Side-chain recognition of a Sutterella UPF0033 protein by a minibinder

The target is a UPF0033 domain-containing protein from Sutterella, possibly a single domain of it. Its site is a mostly helical surface with an adjoining loop, mixing nonpolar and charged side chains.

Target sequence: MSADAPGKSPEVVLDLPGLECPMPVLKAKKALSGMAPGALLEVRSTDPHSHPDLAEFCRQTGHVLLSQTTSGSGNEAVWISQIERKPE

Starting minibinder, 66 residues: SLAAQRRRVENFVRLVRAEVTTAAEARALYPILMRHAREAGFAPSIQRLARRLMRRLIREQEAAEQ

Modelled complex:
């Protein structure tokens, strides 16, 4: 039984270590284009700029930014964004 | 150097042009580039170049959608 999940598991997870601007946004764009409306994308990045960049991308395109969190600390921190693919 | 900064801006725009398919996507990348250029301390002339190249890209996408 999944504990306290926020409602659904991501359909797609992008693990993007070492990629810098604009690659996390472009990878997210490509993944979202292939996903059904309402499906969940999780983006994992080592670039802290991925959070504001993906937030701006969602604001302009209409995809729904559900959460942004970090896992780990220091040089090992992973910057996580959960994005719901917009309706048609 | 100015040449290195110019190359980074031009490369950013090239990558965006290859991947974006809507004006909304292009419009999202404009403030992203400008923030990175500002935070990286790019010269004002390079920031003006970035603005010009991205505005042109956005106009091309808007025209394609009309």
């Amino acid at each position: 039984m999944s504990a306290d999940a926020p409602g659904k598991s991501p359909e797609v997870v992008l693990d993007l270590p070492g990629l810098e601007c604009p690659m996390p946004v472009l990878k997210a764009k490509k993944a979202l284009s292939g996903m059904a409306p309402g499906a969940l994308l999780e983006v994992r990045s080592t670039d802290p700029h991925s959070h504001p960049d993906l937030a701006e991308f969602c604001r302009q395109t209409g995809h729904v930014l559900l959460s942004q969190t970090t896992s780990g600390s220091g040089n090992e921190a992973v910057w996580i964004s959960q994005i719901e693919r917009k309706p048609e | 150097s100015l040449a290195a900064q110019r190359r980074r801006v031009e490369n950013f725009v090239r990558l965006v042009r290859a991947e974006v398919t809507t004006a909304a996507e292009a419009r999202a990348l404009y403030p992203i580039l400008m923030r990175h250029a500002r935070e990286a301390g790019f010269a004002p002339s390079i920031q003006r170049l970035a603005r010009r190249l991205m505005r042109r890209l956005i106009r091309e996408q808007e025209a394609a959608e009309q």

The binder meets the site with two helices and the loop between them. Helix 1 lies against target C21, P22 and L26, the loop reaches target K29, and helix 2 runs past target T61, Q60, F57, E56, D53 and H49. However plausible, the structures and binding effects described here are computed, not measured. Every substitution is in the binder, and each mutant is made from the best design so far, initially the starting design.

1. Carrying A28→W and E39→L, the binder is predicted to bind far less well than the starting design. Alanine rests against target F57 and Q60. Tryptophan also reaches target K29 and T61, but binder T21, A24 and E25 each lose a contact, which suggests crowding. The leucine gives up a hydrogen bond to target H49, so either substitution may contribute.

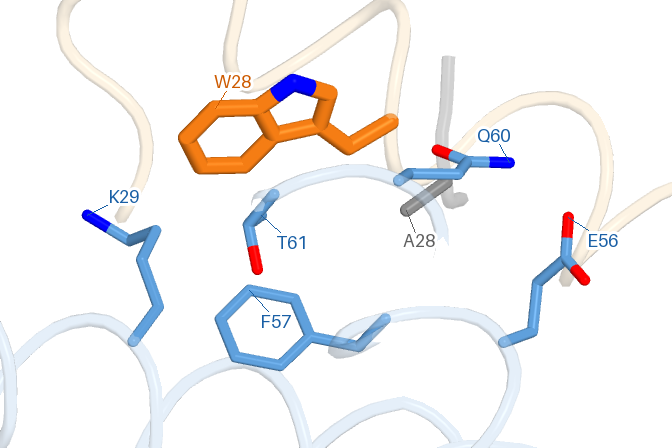
A28→W, with the old side chain in gray, the new in orange, and target K29, E56, F57, Q60 and T61 in blue. Throughout, dashed lines are the polar contacts of just the one model drawn; some don't hold up in repeat predictions, and the text doesn't count them.

2. Judged against the starting design, the mutant with R27→T and A28→Y has a looser predicted hold. Threonine forfeits only a glancing contact with target Q60. Tyrosine extends to target T61, while binder T21, A24 and E25 part from target K29, T61 and F57, respectively. A ring at position 28 again seems to displace its neighbours.

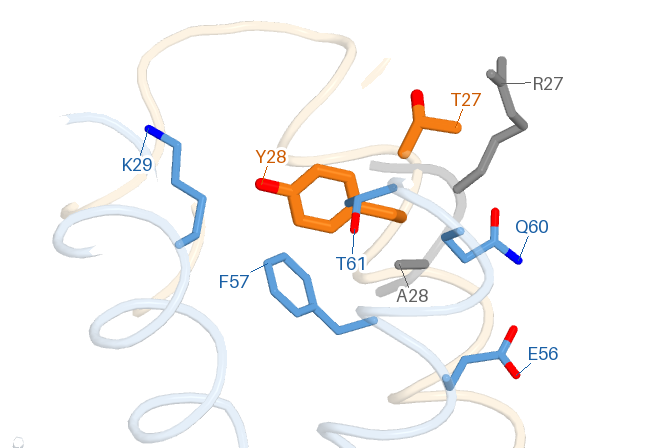
A28→Y and R27→T, shown with target K29, E56, F57, Q60 and T61.

3. For E25→K with L29→V, the prediction is greatly reduced binding. Binder E25 forms a salt bridge with target K29, and binder L29 touches target V25. The mutant cannot be placed reliably on the target. Repulsion between the two lysines is a reasonable inference, although the shorter valine may also matter.

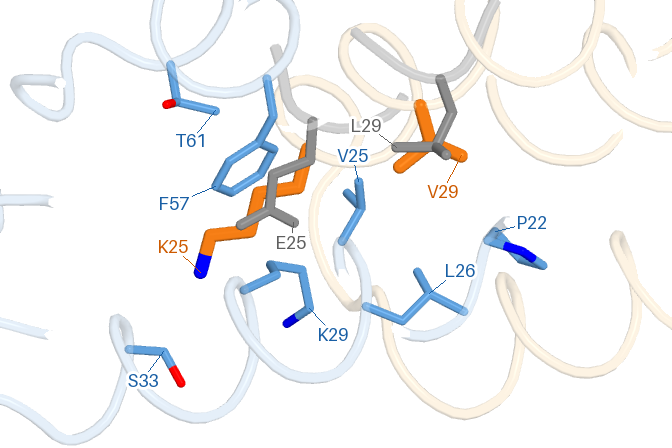
E25→K and L29→V, with target residues including V25, K29, F57 and T61.

4. With A28→D and R35→H, the binder is severely impaired in modelled binding relative to the starting design, and it shifts on the target. Aspartate keeps neither of alanine's contacts with target F57 and Q60. Histidine lies against target E56 instead of bridging to target D53. A carboxylate beside an aromatic ring and a lost ion pair could both be costly.

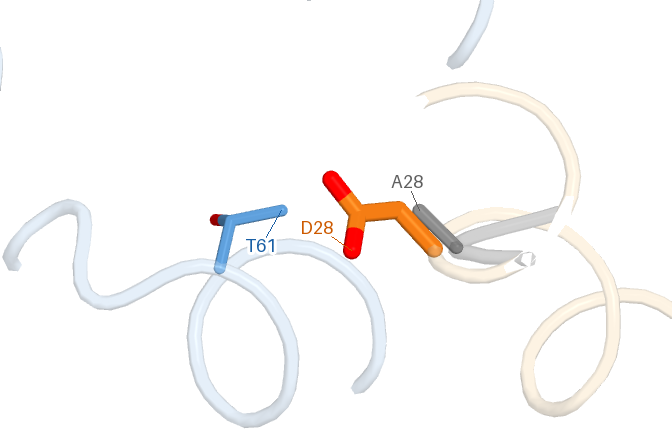
A28→D and target T61, with the old binder superposed on the new pose.

5. The hold of the mutant with A28→Y and I32→K is computed to be far looser than that of the starting design. Isoleucine originally lies against target D53, which might seem a natural partner for lysine, yet no dependable arrangement emerges. The effect of that charge cannot be separated from tyrosine's bulk.

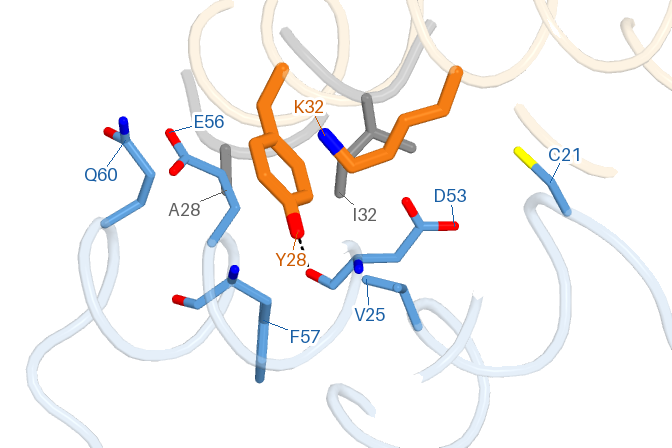
A28→Y and I32→K, with target residues including V25, D53, F57 and Q60.

6. Together, R27→N and R35→P are predicted to reduce binding sharply. Neither new residue keeps a lasting contact with the target, and the salt bridge from binder R35 to target D53 disappears. Proline, which lacks a backbone NH, may also distort helix 2.

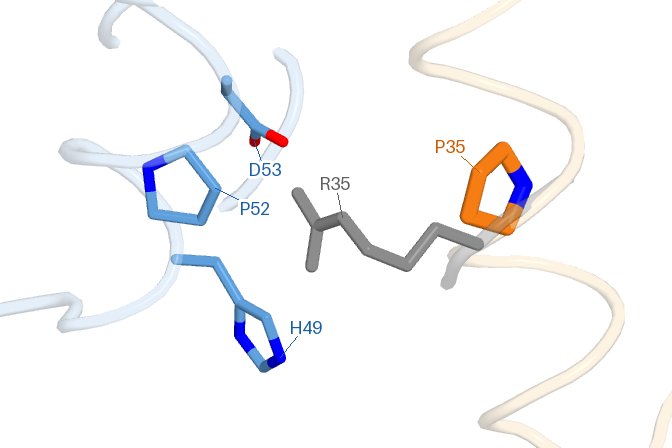
R35→P, shown with target H49, P52 and D53.

7. Carrying F12→M and E19→M, the binder is improved in predicted binding over the starting design, and both substitutions are kept. M12 stays on target P22 but leaves target C21. M19 preserves the contact with target L26 and the backbone hydrogen bond to target K29, and adds target K30. Methionine plausibly suits the leucine and the hydrocarbon stem of the lysine better than glutamate does, though neither substitution is tested alone.

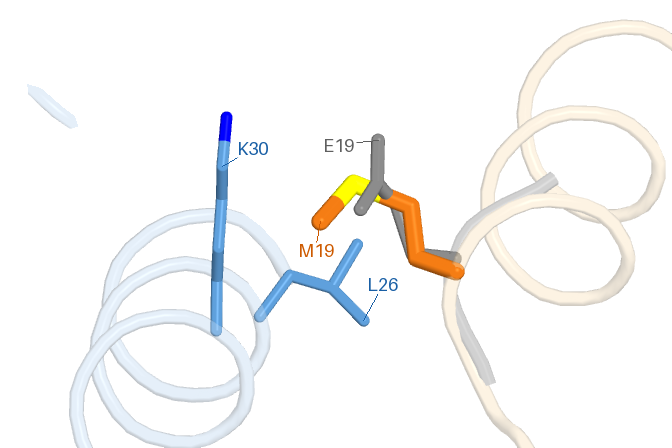
E19→M, shown with target L26 and K30.

8. Judged against the best design so far, the mutant with M12→F and A24→D has a looser modelled hold. The restored phenylalanine regains target C21, and aspartate touches target T61 as alanine does, while binder R35 no longer leans on target H49. These contacts do not clearly explain the decline.

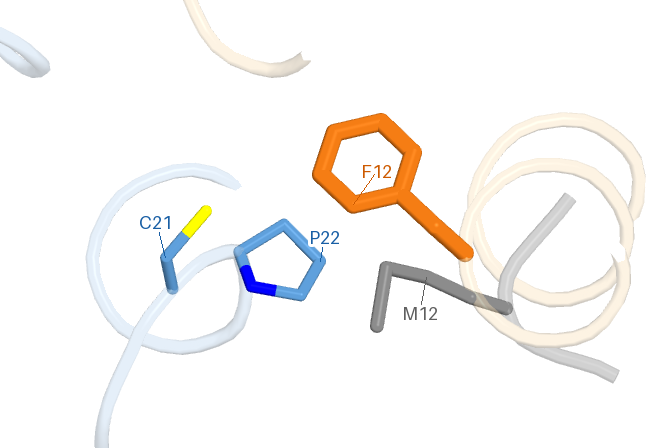
M12→F, shown with target C21 and P22.

9. For E25→R alone, the prediction is a large reduction in binding. The glutamate lies against target F57 and pairs with target K29, whereas the arginine mutant finds no trustworthy placement. The loss belongs to position 25, most likely because a positive charge now faces the target's lysine.

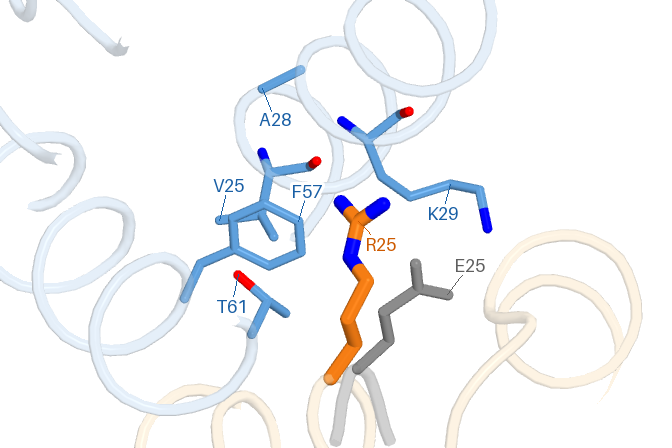
E25→R, overlaid on the earlier design's pose, with target V25, A28, K29, F57 and T61.

10. With A24→Y and A28→K, the binder is expected to bind far less well than the best design so far. Tyrosine loses alanine's contact with target T61. Lysine makes a hydrogen bond to the backbone of target Q60 but leaves target F57, and binder M19 and T21 lose their hydrogen bonds to target K29. The larger side chains appear to unseat this region.

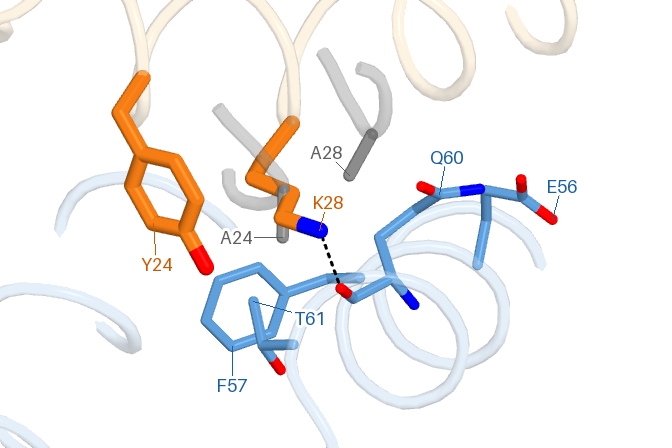
A28→K and A24→Y, shown with target E56, F57, Q60 and T61.

11. The R27→P mutant's predicted hold is far looser than that of the best design so far. Arginine only grazes target Q60, yet with proline the complex cannot be modelled with confidence. So marginal a contact is unlikely to account for this, and disruption of helix 2 is the more probable cause.

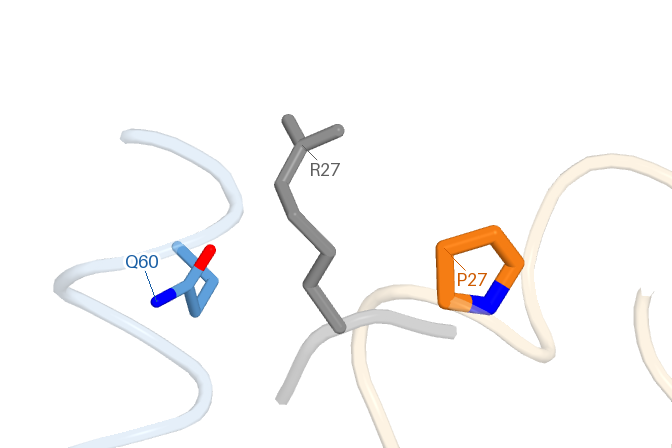
R27→P, shown with target Q60.

12. The pair T21→Q and R35→T is computed to reduce binding. Glutamine maintains the hydrogen bond to target K29 and also rests against it. Threonine at position 35 loses both the salt bridge to target D53 and the hydrogen bond to target H49, making it the likelier, though unproven, source of the decline.

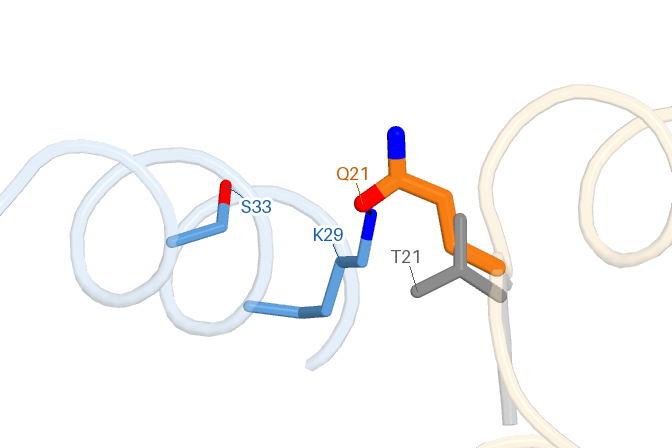
T21→Q, shown with target K29 and S33.

13. Carrying A24→N and L33→F, the binder is greatly impaired in predicted binding relative to the best design so far. Asparagine trades target T61 for target Q60, forming a hydrogen bond to its backbone. Phenylalanine loses leucine's faint contact with target P22. Such modest changes leave the size of the loss unexplained.

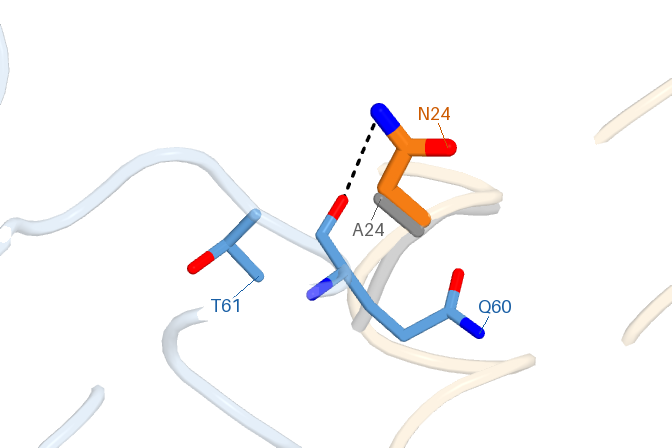
A24→N, shown with target Q60 and T61.

14. Against the best design so far, the mutant with E25→Q and L33→M has a much looser computed hold. Methionine settles against target P22. Glutamine still touches target K29 but cannot form the salt bridge, and binder T21 loses its hydrogen bond to that lysine. Since glutamine is nearly glutamate's shape, the missing charge is a plausible cause, although methionine may contribute.

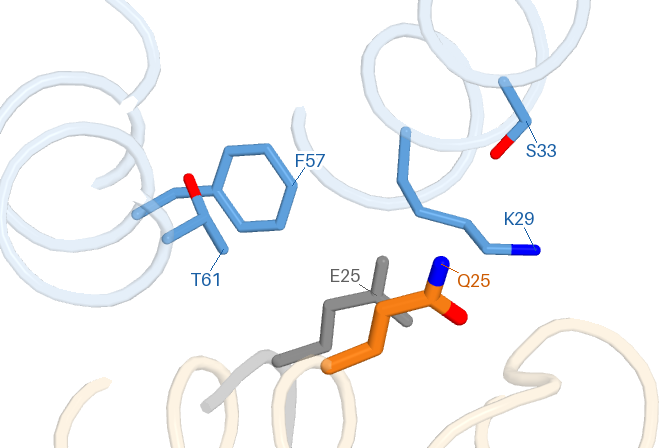
E25→Q, shown with target K29, S33, F57 and T61.

15. For V20→D with I32→K, the prediction is much weaker binding. Valine lightly brushes target L26 and K29, and isoleucine meets target D53. With both nonpolar residues turned into charges, no reliable binding geometry is found. Both mutants containing I32→K behave this way, hinting that position 32 is too enclosed for lysine.

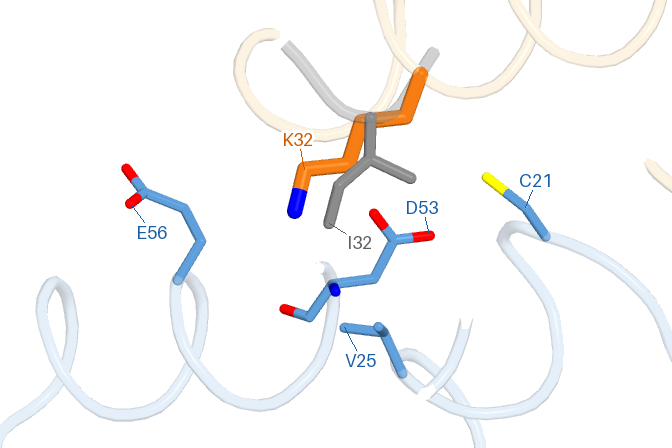
I32→K, shown with target C21, V25, D53 and E56.

16. With M19→G and A24→S, the binder improves on the best design so far in modelled binding, and both substitutions are carried forward. Glycine gives up target L26 and K30 but retains the backbone hydrogen bond to target K29, while serine comes away from target T61. Binder L15 and V16 now meet target P22, and binder R35 meets target P52, although binder T21 and E39 lose hydrogen bonds. Helix 1 may sit closer to the target, but the contacts do not settle the cause.

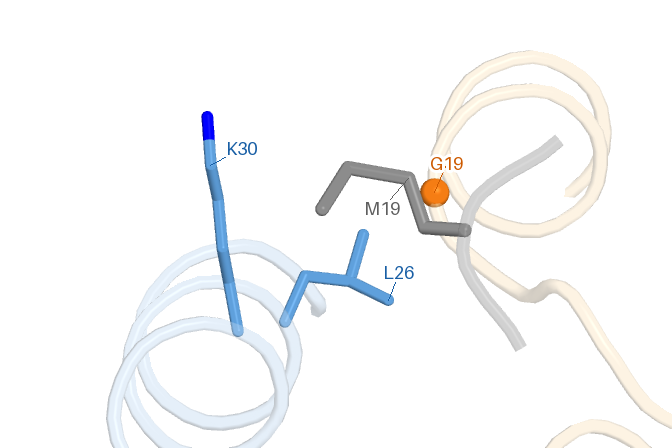
M19→G, shown with target L26 and K30.

17. Judged against the best design so far, the P31→N mutant has a firmer predicted hold, and the substitution is kept. Proline merely touches target E56, whereas asparagine also forms a hydrogen bond to it. Binder T21 regains its bond to target K29 and binder S24 meets target T61, though binder I32 leaves target F57. The gain may reflect a donor facing the carboxylate, a more regular helix without proline, or both.

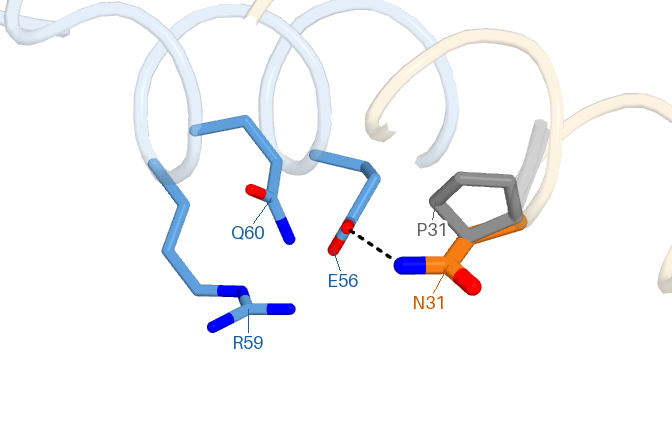
P31→N, shown with target E56, R59 and Q60.

18. Together, T21→D and S24→D are predicted to leave binding about the same, and neither is adopted. Binder D21 replaces a hydrogen bond to target K29 with a salt bridge, and binder D24 touches target T61 as serine does. Because that lysine already pairs with binder E25, a second acid may add little.

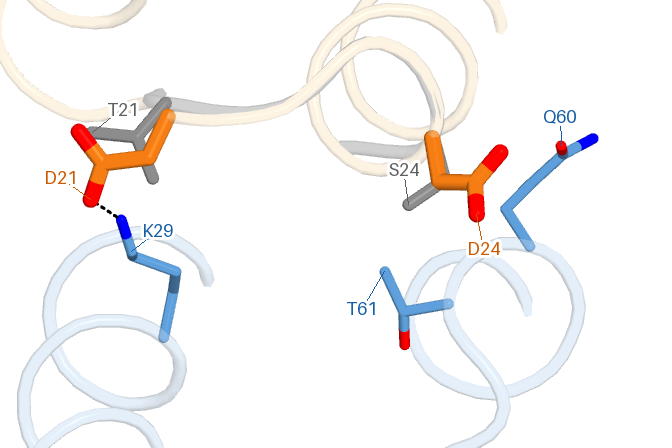
S24→D and T21→D, shown with target K29, Q60 and T61.

19. Carrying V16→F and E25→Y, the binder is impaired in predicted binding relative to the best design so far. Phenylalanine keeps target P22 and adds target L26, but binder L15 leaves target P22 and M23, and binder G19 loses its backbone hydrogen bond. Tyrosine lies against target K29 and F57 without the salt bridge. Crowding along helix 1 and the lost charge may both count.

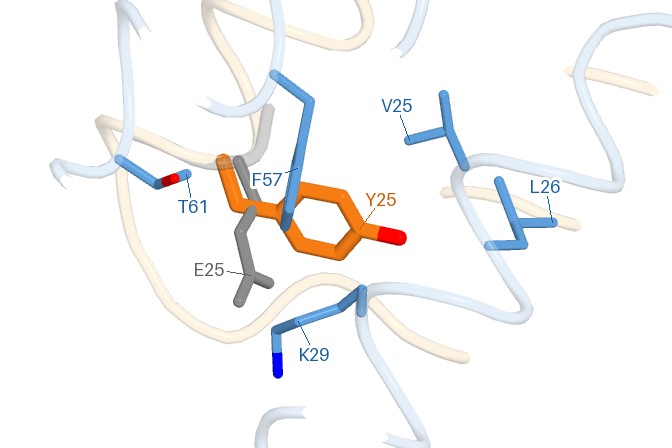
E25→Y, shown with target V25, L26, K29, F57 and T61.

The best design overall is mutant 17, which is predicted to bind far better than the starting design and has a confidently modelled interface. It carries F12→M, E19→G (by way of methionine), A24→S and P31→N.

Final sequence: SLAAQRRRVENMVRLVRAGVTTASEARALYNILMRHAREAGFAPSIQRLARRLMRRLIREQEAAEQ

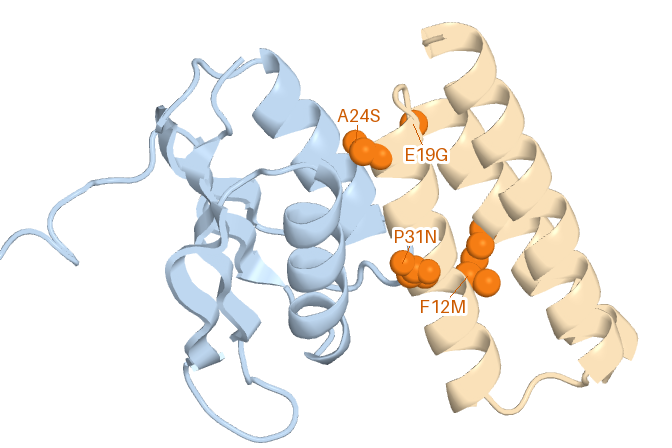
The whole final complex, with the target in pale blue, the binder in pale orange, and the side chains that differ from the start as orange spheres.

The predictions favor a binder whose helix 2 answers the target's charges: glutamate at position 25 for target K29, asparagine at 31 as a hydrogen-bond donor to target E56, and arginine at 35 for target D53, which binder H36 also engages. Single substitutions support the first two choices, while the case for arginine rests on paired ones. Target K29 also takes hydrogen bonds from binder G19 and T21, and extra acids nearby bring no evident gain.

Around these polar links, the models favor close packing by side chains of modest size. Binder A28 fits against target F57 and Q60, a small residue at 24 sits by target T61, and aliphatic residues at 29 and 32 cover target V25. On helix 1, binder M12, L15 and V16 gather around target P22, and position 19 can do without a side chain.

The predictions disfavor removing or reversing the charge at binder position 25, replacing the arginine at 35, and putting proline into helix 2. On the evidence of paired substitutions, they also disfavor bulk or charge at 28 and lysine at 32. A larger side chain that gains contacts while its neighbours lose theirs is, in these models, a poor exchange.